Biochemist: The target is a bacterial type II toxin-antitoxin system toxin of the RelE/ParE family: MSLPVRTTRESDEQIRQIDDWWRTNRPTAPDLFLHELTTAFEIIGDAPYIGRAYRRSPIPATRRFLLAACRYHVYYVPQTSDVIVLAVWHARRGAGPPLRVS

The starting nanobody, numbered sequentially along its chain, is: QVQLVESGGGLVQAGGSLRLSCAASGSISSINFMGWYRQAPGKERELVAAISIGLGTAYYADSVKGRFTISRDNAKNTVYLQMNSLKPEDTAVYYCAAKLYGERGKYWGQGTQVTVSS

Predicted starting complex, target first:
Amino acid sequence: MSLPVRTTRESDEQIRQIDDWWRTNRPTAPDLFLHELTTAFEIIGDAPYIGRAYRRSPIPATRRFLLAACRYHVYYVPQTSDVIVLAVWHARRGAGPPLRVS
Amino acid sequence: QVQLVESGGGLVQAGGSLRLSCAASGSISSINFMGWYRQAPGKERELVAAISIGLGTAYYADSVKGRFTISRDNAKNTVYLQMNSLKPEDTAVYYCAAKLYGERGKYWGQGTQVTVSS
């Protein structure tokens, strides 16, 4: 049914840094990033292939899920028994996140 | 503590449309998202569409993108699934679900049958 969603040390640190930044720099909606991220993790757990395939990743089967309100992408890999979140990264143009499997 | 009542299922010919409704009542202030799931005989229940209650963002399974639209009416605590261009493979029992913040699992409705004939 729903797969557990796990973060890596790297993606967890990215999440903390973005949340700290959001609370400081968007004081009228300080919880928006974490709220949207939490919702996304639930949806991804229920439907691991809902994100778009991200073919620029060195890691096969990487998918990308847009957090439309806060404008970040969640990069993740569905696996047999869980989903691994590799990175959370701003959706701006340019270089994507440095993707690695820990 | 959340009750979900679905309506709008039925029999329709391929290419037709149906609109499902799901009204939520009870302890609704903590709902994170609501969604529609479906289960065909012998298959696992699968997510069809979901909508974030706070943000209004909609999410869709690939199999229904461009054909189905999820929406909500905040005043009535109701979500809708507009199903267009229906295909026989859309035949299933459709369940409304609500996920609350801080709780494990989801609240489920009783389900409504959608049957698409060729």

Structural biologist: All structures and binding effects here are inferred by computation, not observed.

Biochemist: In the first trial, is N32Y/Y59S/K106Y deleterious to binding?

Structural biologist: Yes, severely so in the prediction, which finds no reliable pose. Originally, N32 in CDR1 hydrogen-bonds to target T39, Y59 in CDR2 packs against target I43 and F65, and K106 in CDR3 forms a salt bridge with target D46. The blame cannot be divided among them.

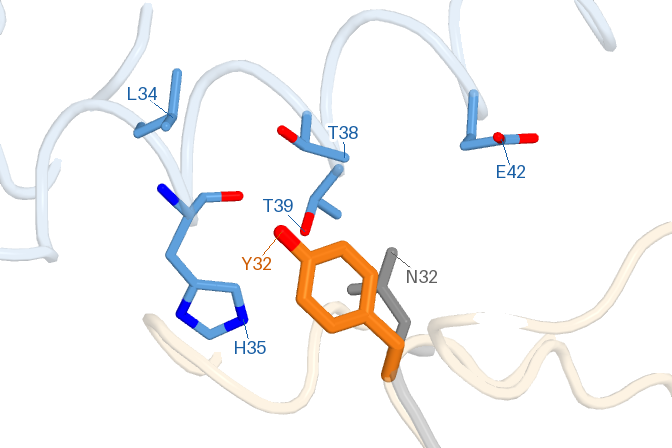
N32Y overlaid on the earlier pose near target T39, with the old side chain gray, the new one orange and target residues blue. Dashes in these pictures mark polar contacts in a single prediction; some don't hold up in repeat predictions, and the text doesn't count them.

Biochemist: What verdict would you give G54D?

Structural biologist: Favourable; predicted binding goes up, and this becomes the baseline. Neither residue at this CDR2 position makes steady contact with the target, so the contacts do not explain the gain.

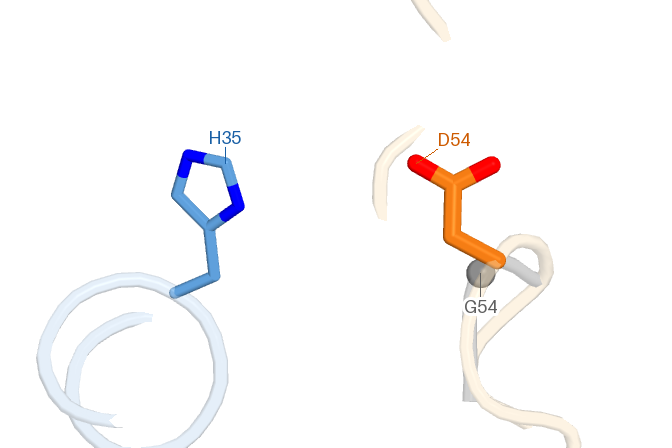
G54D with target H35.

Biochemist: What would you expect from F33L/L55K/Y59K?

Structural biologist: Expect much weaker binding, with no convincing pose. In the baseline, F33 in CDR1 rests on target T39, E42 and I43, and L55 in CDR2 on target L32 and E36. Shrinking F33 while putting charges at 55 and 59 plausibly spoils a largely nonpolar contact surface.

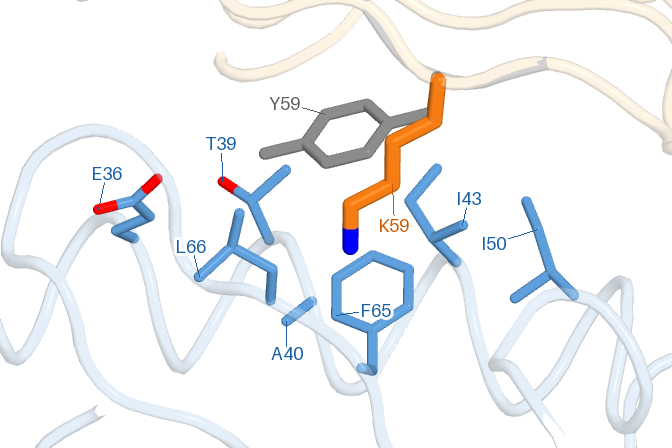
Y59K overlaid on the earlier pose near target I43 and F65.

Biochemist: Does Y59Q alone cost us anything?

Structural biologist: Yes, much of the predicted binding is lost, and the pose becomes uncertain. Target I43 and F65 are hydrophobic, and a flexible, polar glutamine is probably a poor substitute for the ring that covers them.

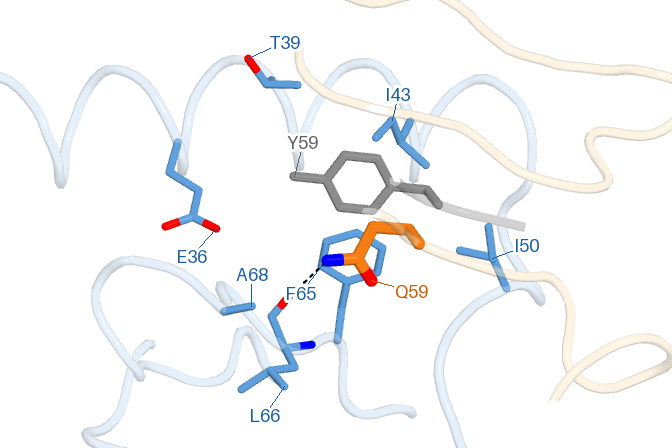
Y59Q with target I43 and F65.

Biochemist: Which direction does binding move with K106N?

Structural biologist: Sharply downward in the prediction, leaving no dependable pose. Asparagine is shorter and uncharged, so it cannot reproduce the salt bridge to target D46, which suggests that this pairing matters.

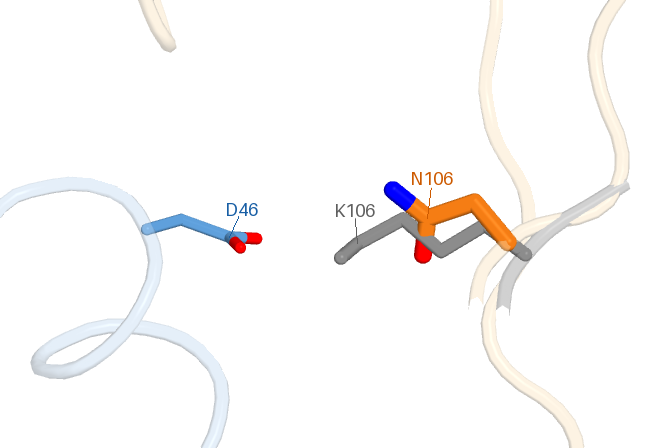
K106N overlaid on the earlier pose near target D46.

Biochemist: Does N32M do anything to binding at all?

Structural biologist: Yes, it strengthens predicted binding and joins the baseline. The hydrogen bond to target T39 gives way to packing across T38, T39 and E42, while binder D54 gains a hydrogen bond to target H35. Methionine may suit this helix face because even polar residues offer carbon atoms to pack against.

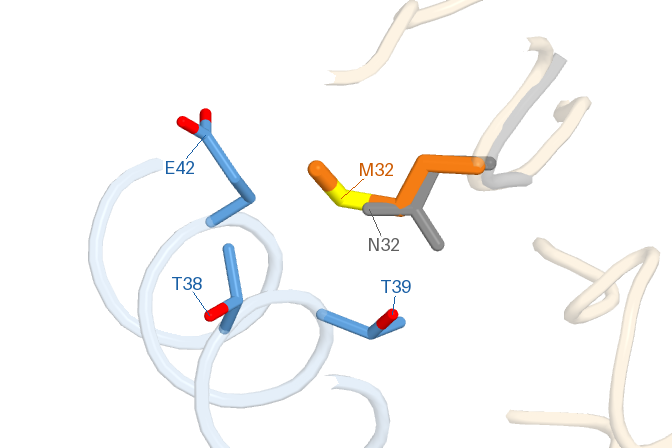
N32M with target T38, T39 and E42.

Biochemist: Is D54E/Y59V/K99R deleterious?

Structural biologist: Yes, it is predicted to be highly deleterious. E54 only grazes target H35, and V59 keeps target I43 and F65 but loses the T39 contact that tyrosine has in this baseline. In CDR3, R99 bridges to target E42 and D46, whereas lysine pairs with E42 alone. Binder M32, Y101 and framework Y37 also lose packing, so the added bridge apparently cannot compensate.

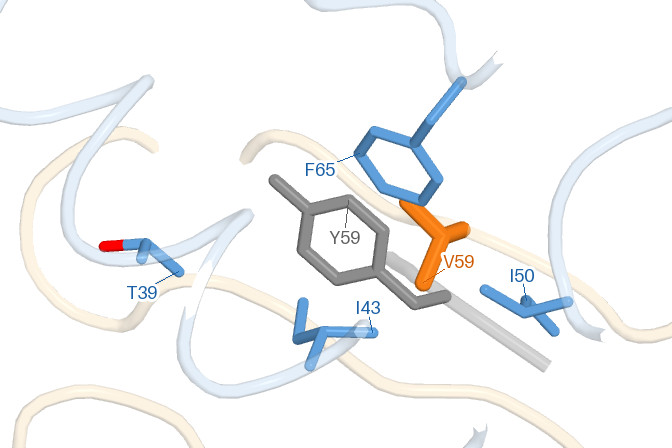
Y59V with target T39, I43 and F65.

Biochemist: What is your verdict on M32N/D54Y/K106N?

Structural biologist: Very unfavourable; predicted binding falls and no trustworthy pose emerges. The mutations replace the residues that pack along target T38 to E42, hydrogen-bond to H35 and pair with D46. K106N is already damaging alone, so we learn little about D54Y.

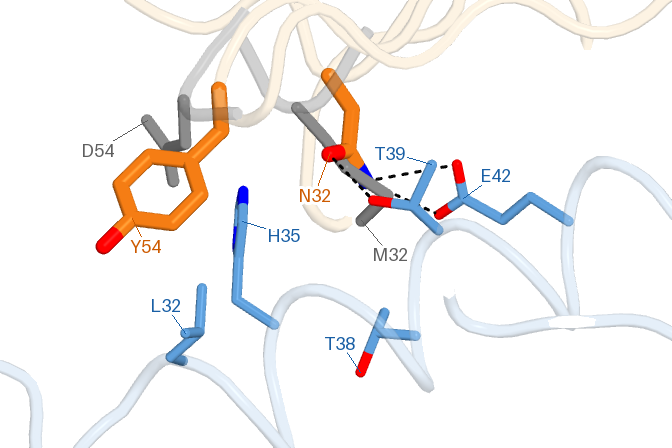
M32N/D54Y with target H35, T38, T39 and E42.

Biochemist: What would you expect from F33I?

Structural biologist: Expect weaker binding, likely. Isoleucine still touches target T39, E42 and I43, so the contact partners give no explanation. Its branched shape may fit the helix less well than a flat ring.

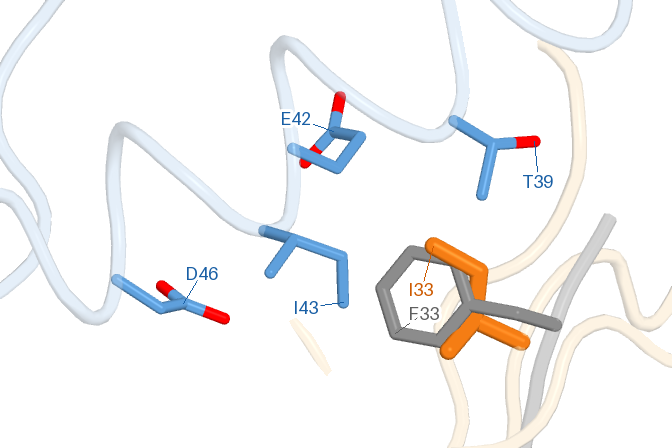
F33I with target T39, E42 and I43.

Biochemist: Does K99Y cost us anything?

Structural biologist: Yes, the predicted loss is large, with no well-defined pose. Lysine both lies against target E42 and pairs with its charge. Tyrosine is neutral and bulkier, and either difference could be responsible.

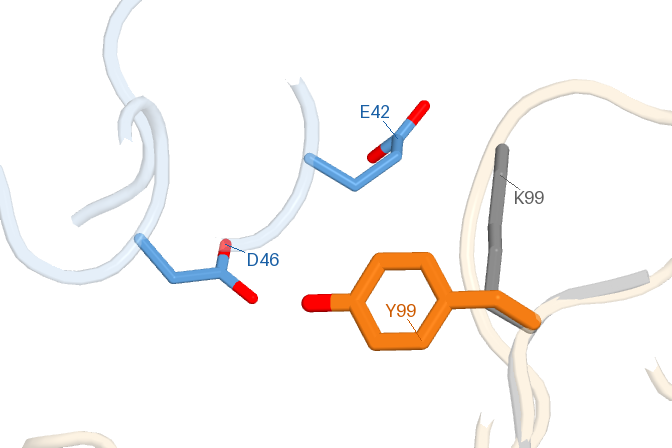
K99Y overlaid on the earlier pose near target E42 and D46.

Biochemist: Which way does binding move with T57D?

Structural biologist: Steeply downward, by prediction. This CDR2 threonine only brushes target E36, but aspartate puts a negative charge beside it, and repulsion is the likely problem. Binder A50 gains packing on target I43, but D54 loses its bond to target H35 and Y59 leaves target T39.

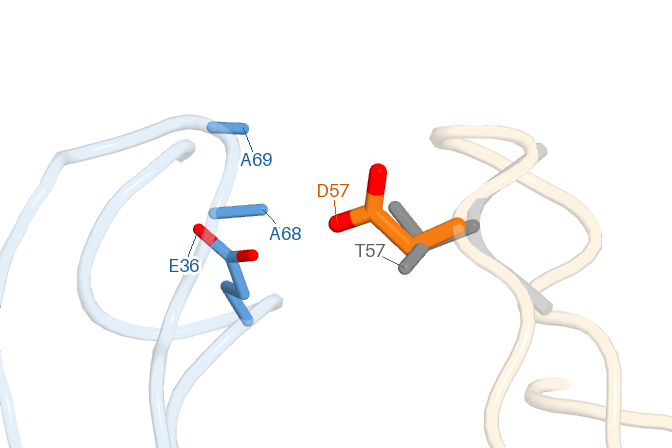
T57D with target E36, A68 and A69.

Biochemist: Does M32S/Y59V/K106N do anything to binding?

Structural biologist: Yes, it greatly weakens predicted binding, and the pose is unresolved. Smaller side chains replace those packing on target T38, T39, E42, I43 and F65, and the charge facing D46 goes. That last change could suffice by itself.

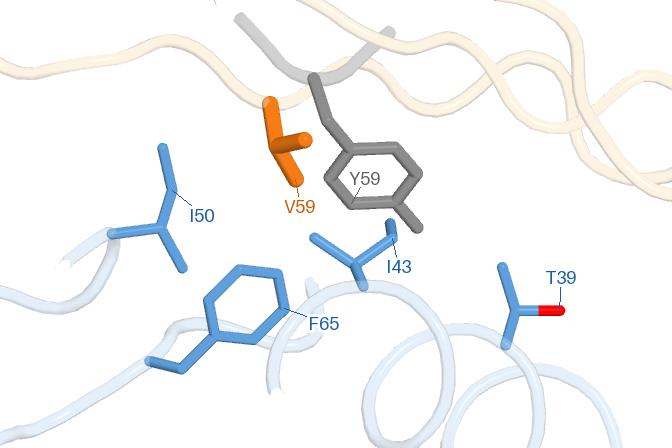
Y59V with target I43, I50 and F65.

Biochemist: Is Y101D deleterious?

Structural biologist: Yes, it is predicted to be. This CDR3 tyrosine packs against target H35, which the short aspartate hardly reaches. An unfavourable approach between binder K65 and target R52 also disappears, but that apparently does not make up for the ring.

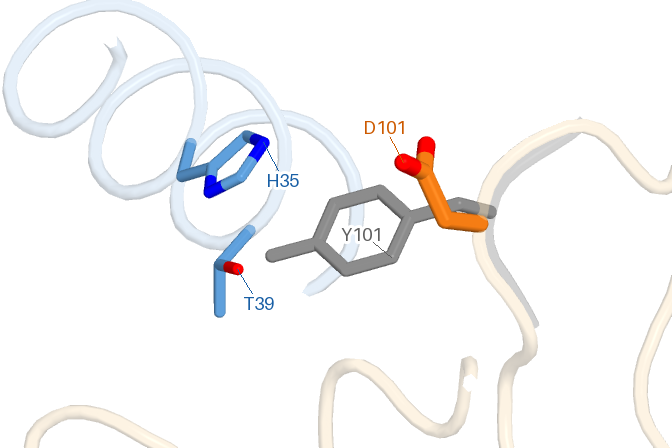
Y101D with target H35 and T39.

Biochemist: What verdict would you give S52D/D54R/G102N?

Structural biologist: Favourable; predicted binding rises, and the baseline takes on the whole set. In CDR2, S52 has no steady contact, whereas D52 packs on target H35 and hydrogen-bonds to it and T39. R54 trades the aspartate's bond to H35 for packing there and a salt bridge with target D31. CDR3 position 102 has no stable contact before or after.

Binder L55 now also packs on H35, Y101 hydrogen-bonds to it, and binder K65 no longer sits near target R52. Surrounding that histidine plausibly helps, though no single mutation can take the credit.

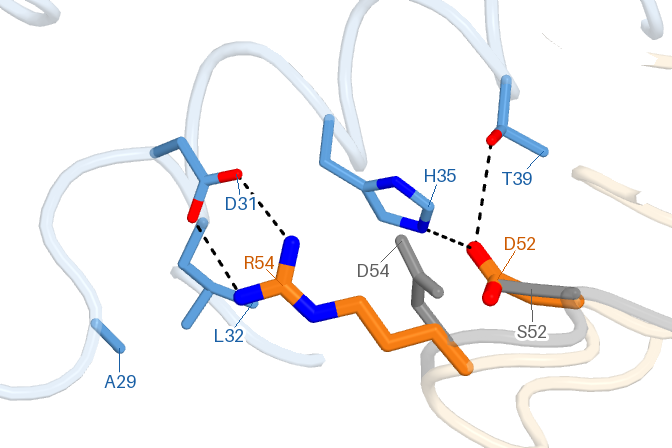
S52D/D54R with target D31, H35 and T39.

Biochemist: What would you expect from K106S?

Structural biologist: Expect weaker binding, probably. Serine makes no lasting target contact in place of the bridge to D46, and binder Y59 slips off target T39. Reach and charge both seem useful here.

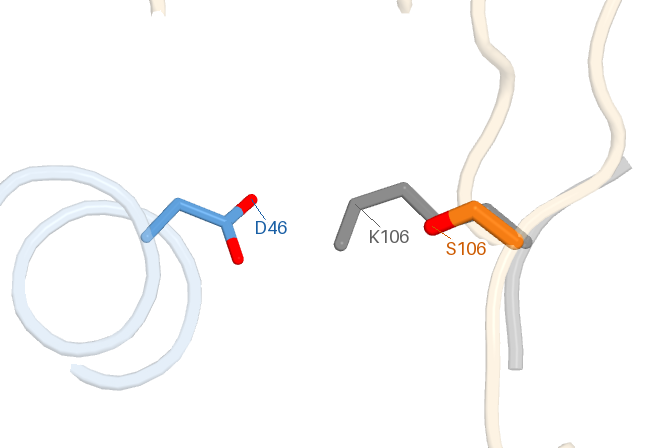
K106S with target D46.

Biochemist: Does F33Y/D52S/R54K cost us anything?

Structural biologist: Yes, a great deal of predicted binding. Y33 retains only target I43, S52 scarcely touches target H35 and T39, and K54 keeps H35 but loses the bridge to target D31. Binder M32 picks up target E42, while Y59 loses T39. The individual effects cannot be separated.

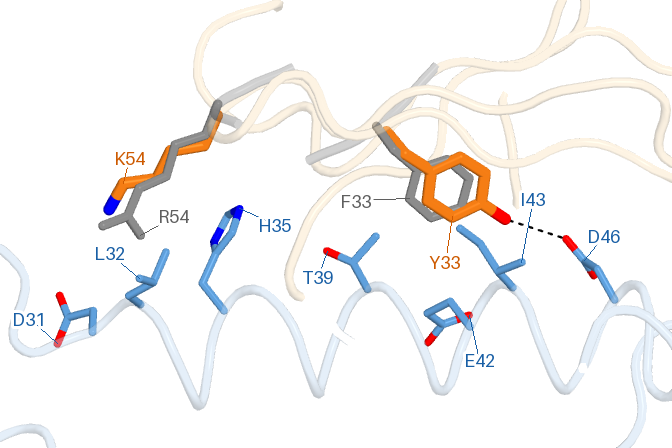
F33Y/R54K with target D31, H35, T39 and I43.

Biochemist: Which direction does binding move with L55F?

Structural biologist: Downward, in the prediction. Phenylalanine keeps target L32 and H35 but loses E36, and binder Y59 comes away from target I43. The larger ring may nudge CDR2 out of its best fit.

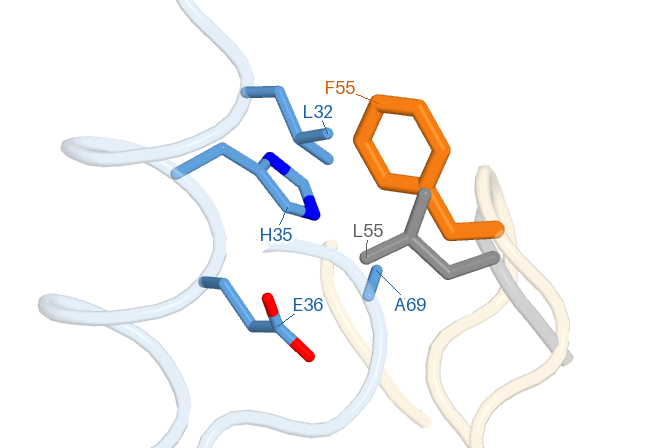
L55F with target L32, H35 and E36.

Biochemist: Does F33M do anything at all?

Structural biologist: Not really; it is predicted to be about neutral, so the baseline keeps F33. Methionine holds target E42 and I43. Target T39 loses packing from binder positions 32, 33 and 59 but gains it from D52. Perhaps this flexible chain adapts where isoleucine cannot.

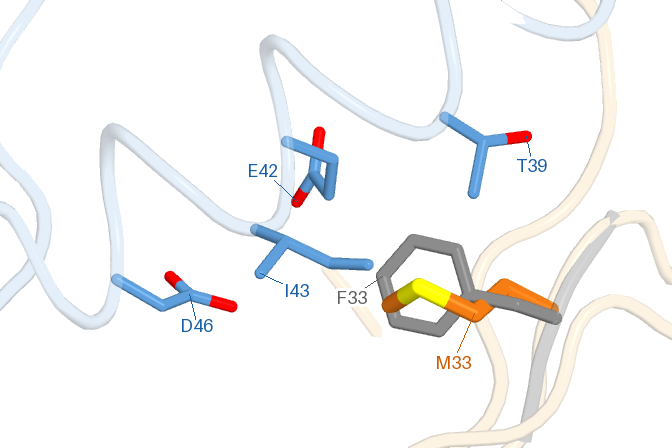
F33M with target T39, E42 and I43.

Biochemist: Is K106Y deleterious on its own?

Structural biologist: Yes, predicted binding drops. Tyrosine hydrogen-bonds to target D46, probably a weaker substitute for the salt bridge. Binder K99 also loses its bridge to target E42, and M32 its packing on target T39.

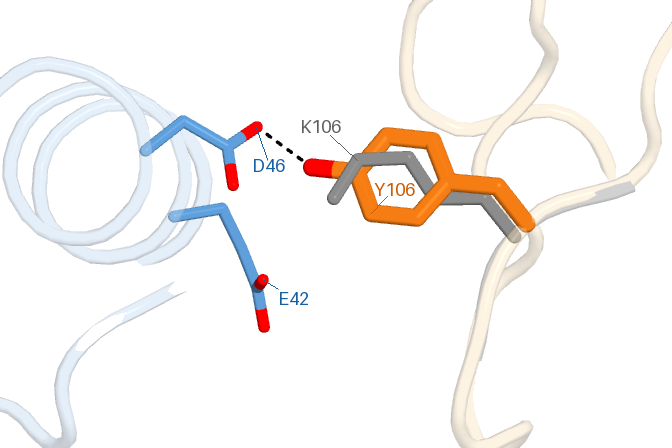
K106Y with target E42 and D46.

Biochemist: Which design comes out best overall?

Structural biologist: The one carrying N32M/S52D/G54R/G102N relative to the start. It has a confidently modelled interface and is predicted to bind far better: QVQLVESGGGLVQAGGSLRLSCAASGSISSIMFMGWYRQAPGKERELVAAIDIRLGTAYYADSVKGRFTISRDNAKNTVYLQMNSLKPEDTAVYYCAAKLYNERGKYWGQGTQVTVSS

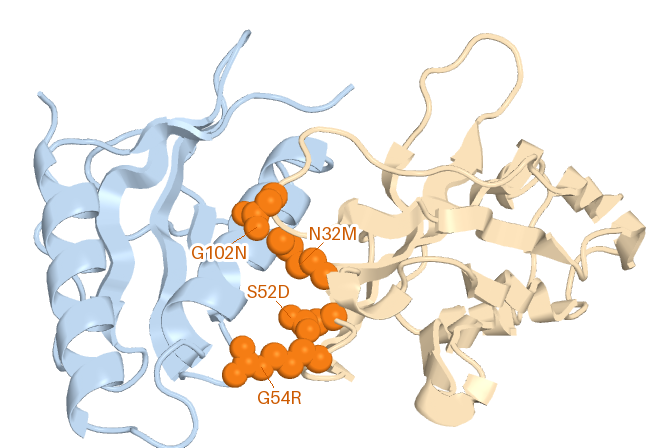
The final complex, with the target pale blue, the binder pale orange and the changed side chains as orange spheres.

Biochemist: So what does this target want from a binder?

Structural biologist: The predictions favour nonpolar packing along its helix from L32 to I43, supported by complementary charges. On the binder, that means methionine at 32, phenylalanine or methionine at 33, leucine at 55, and tyrosine at 59 to cover target I43 and F65. Binder K99 and K106 pair with target E42 and D46. Around target H35, the predictions favour binder Y101 together with D52 and R54, the last also reaching target D31, though 52 and 54 are supported only as a set with N102. Framework Y37 and L47 contact target D46 and A47 but remain untested.

The changes to avoid are an acid at 57 beside target E36, a neutral residue at 99 or 106, loss of the ring at 59 or 101, isoleucine at 33 and phenylalanine at 55.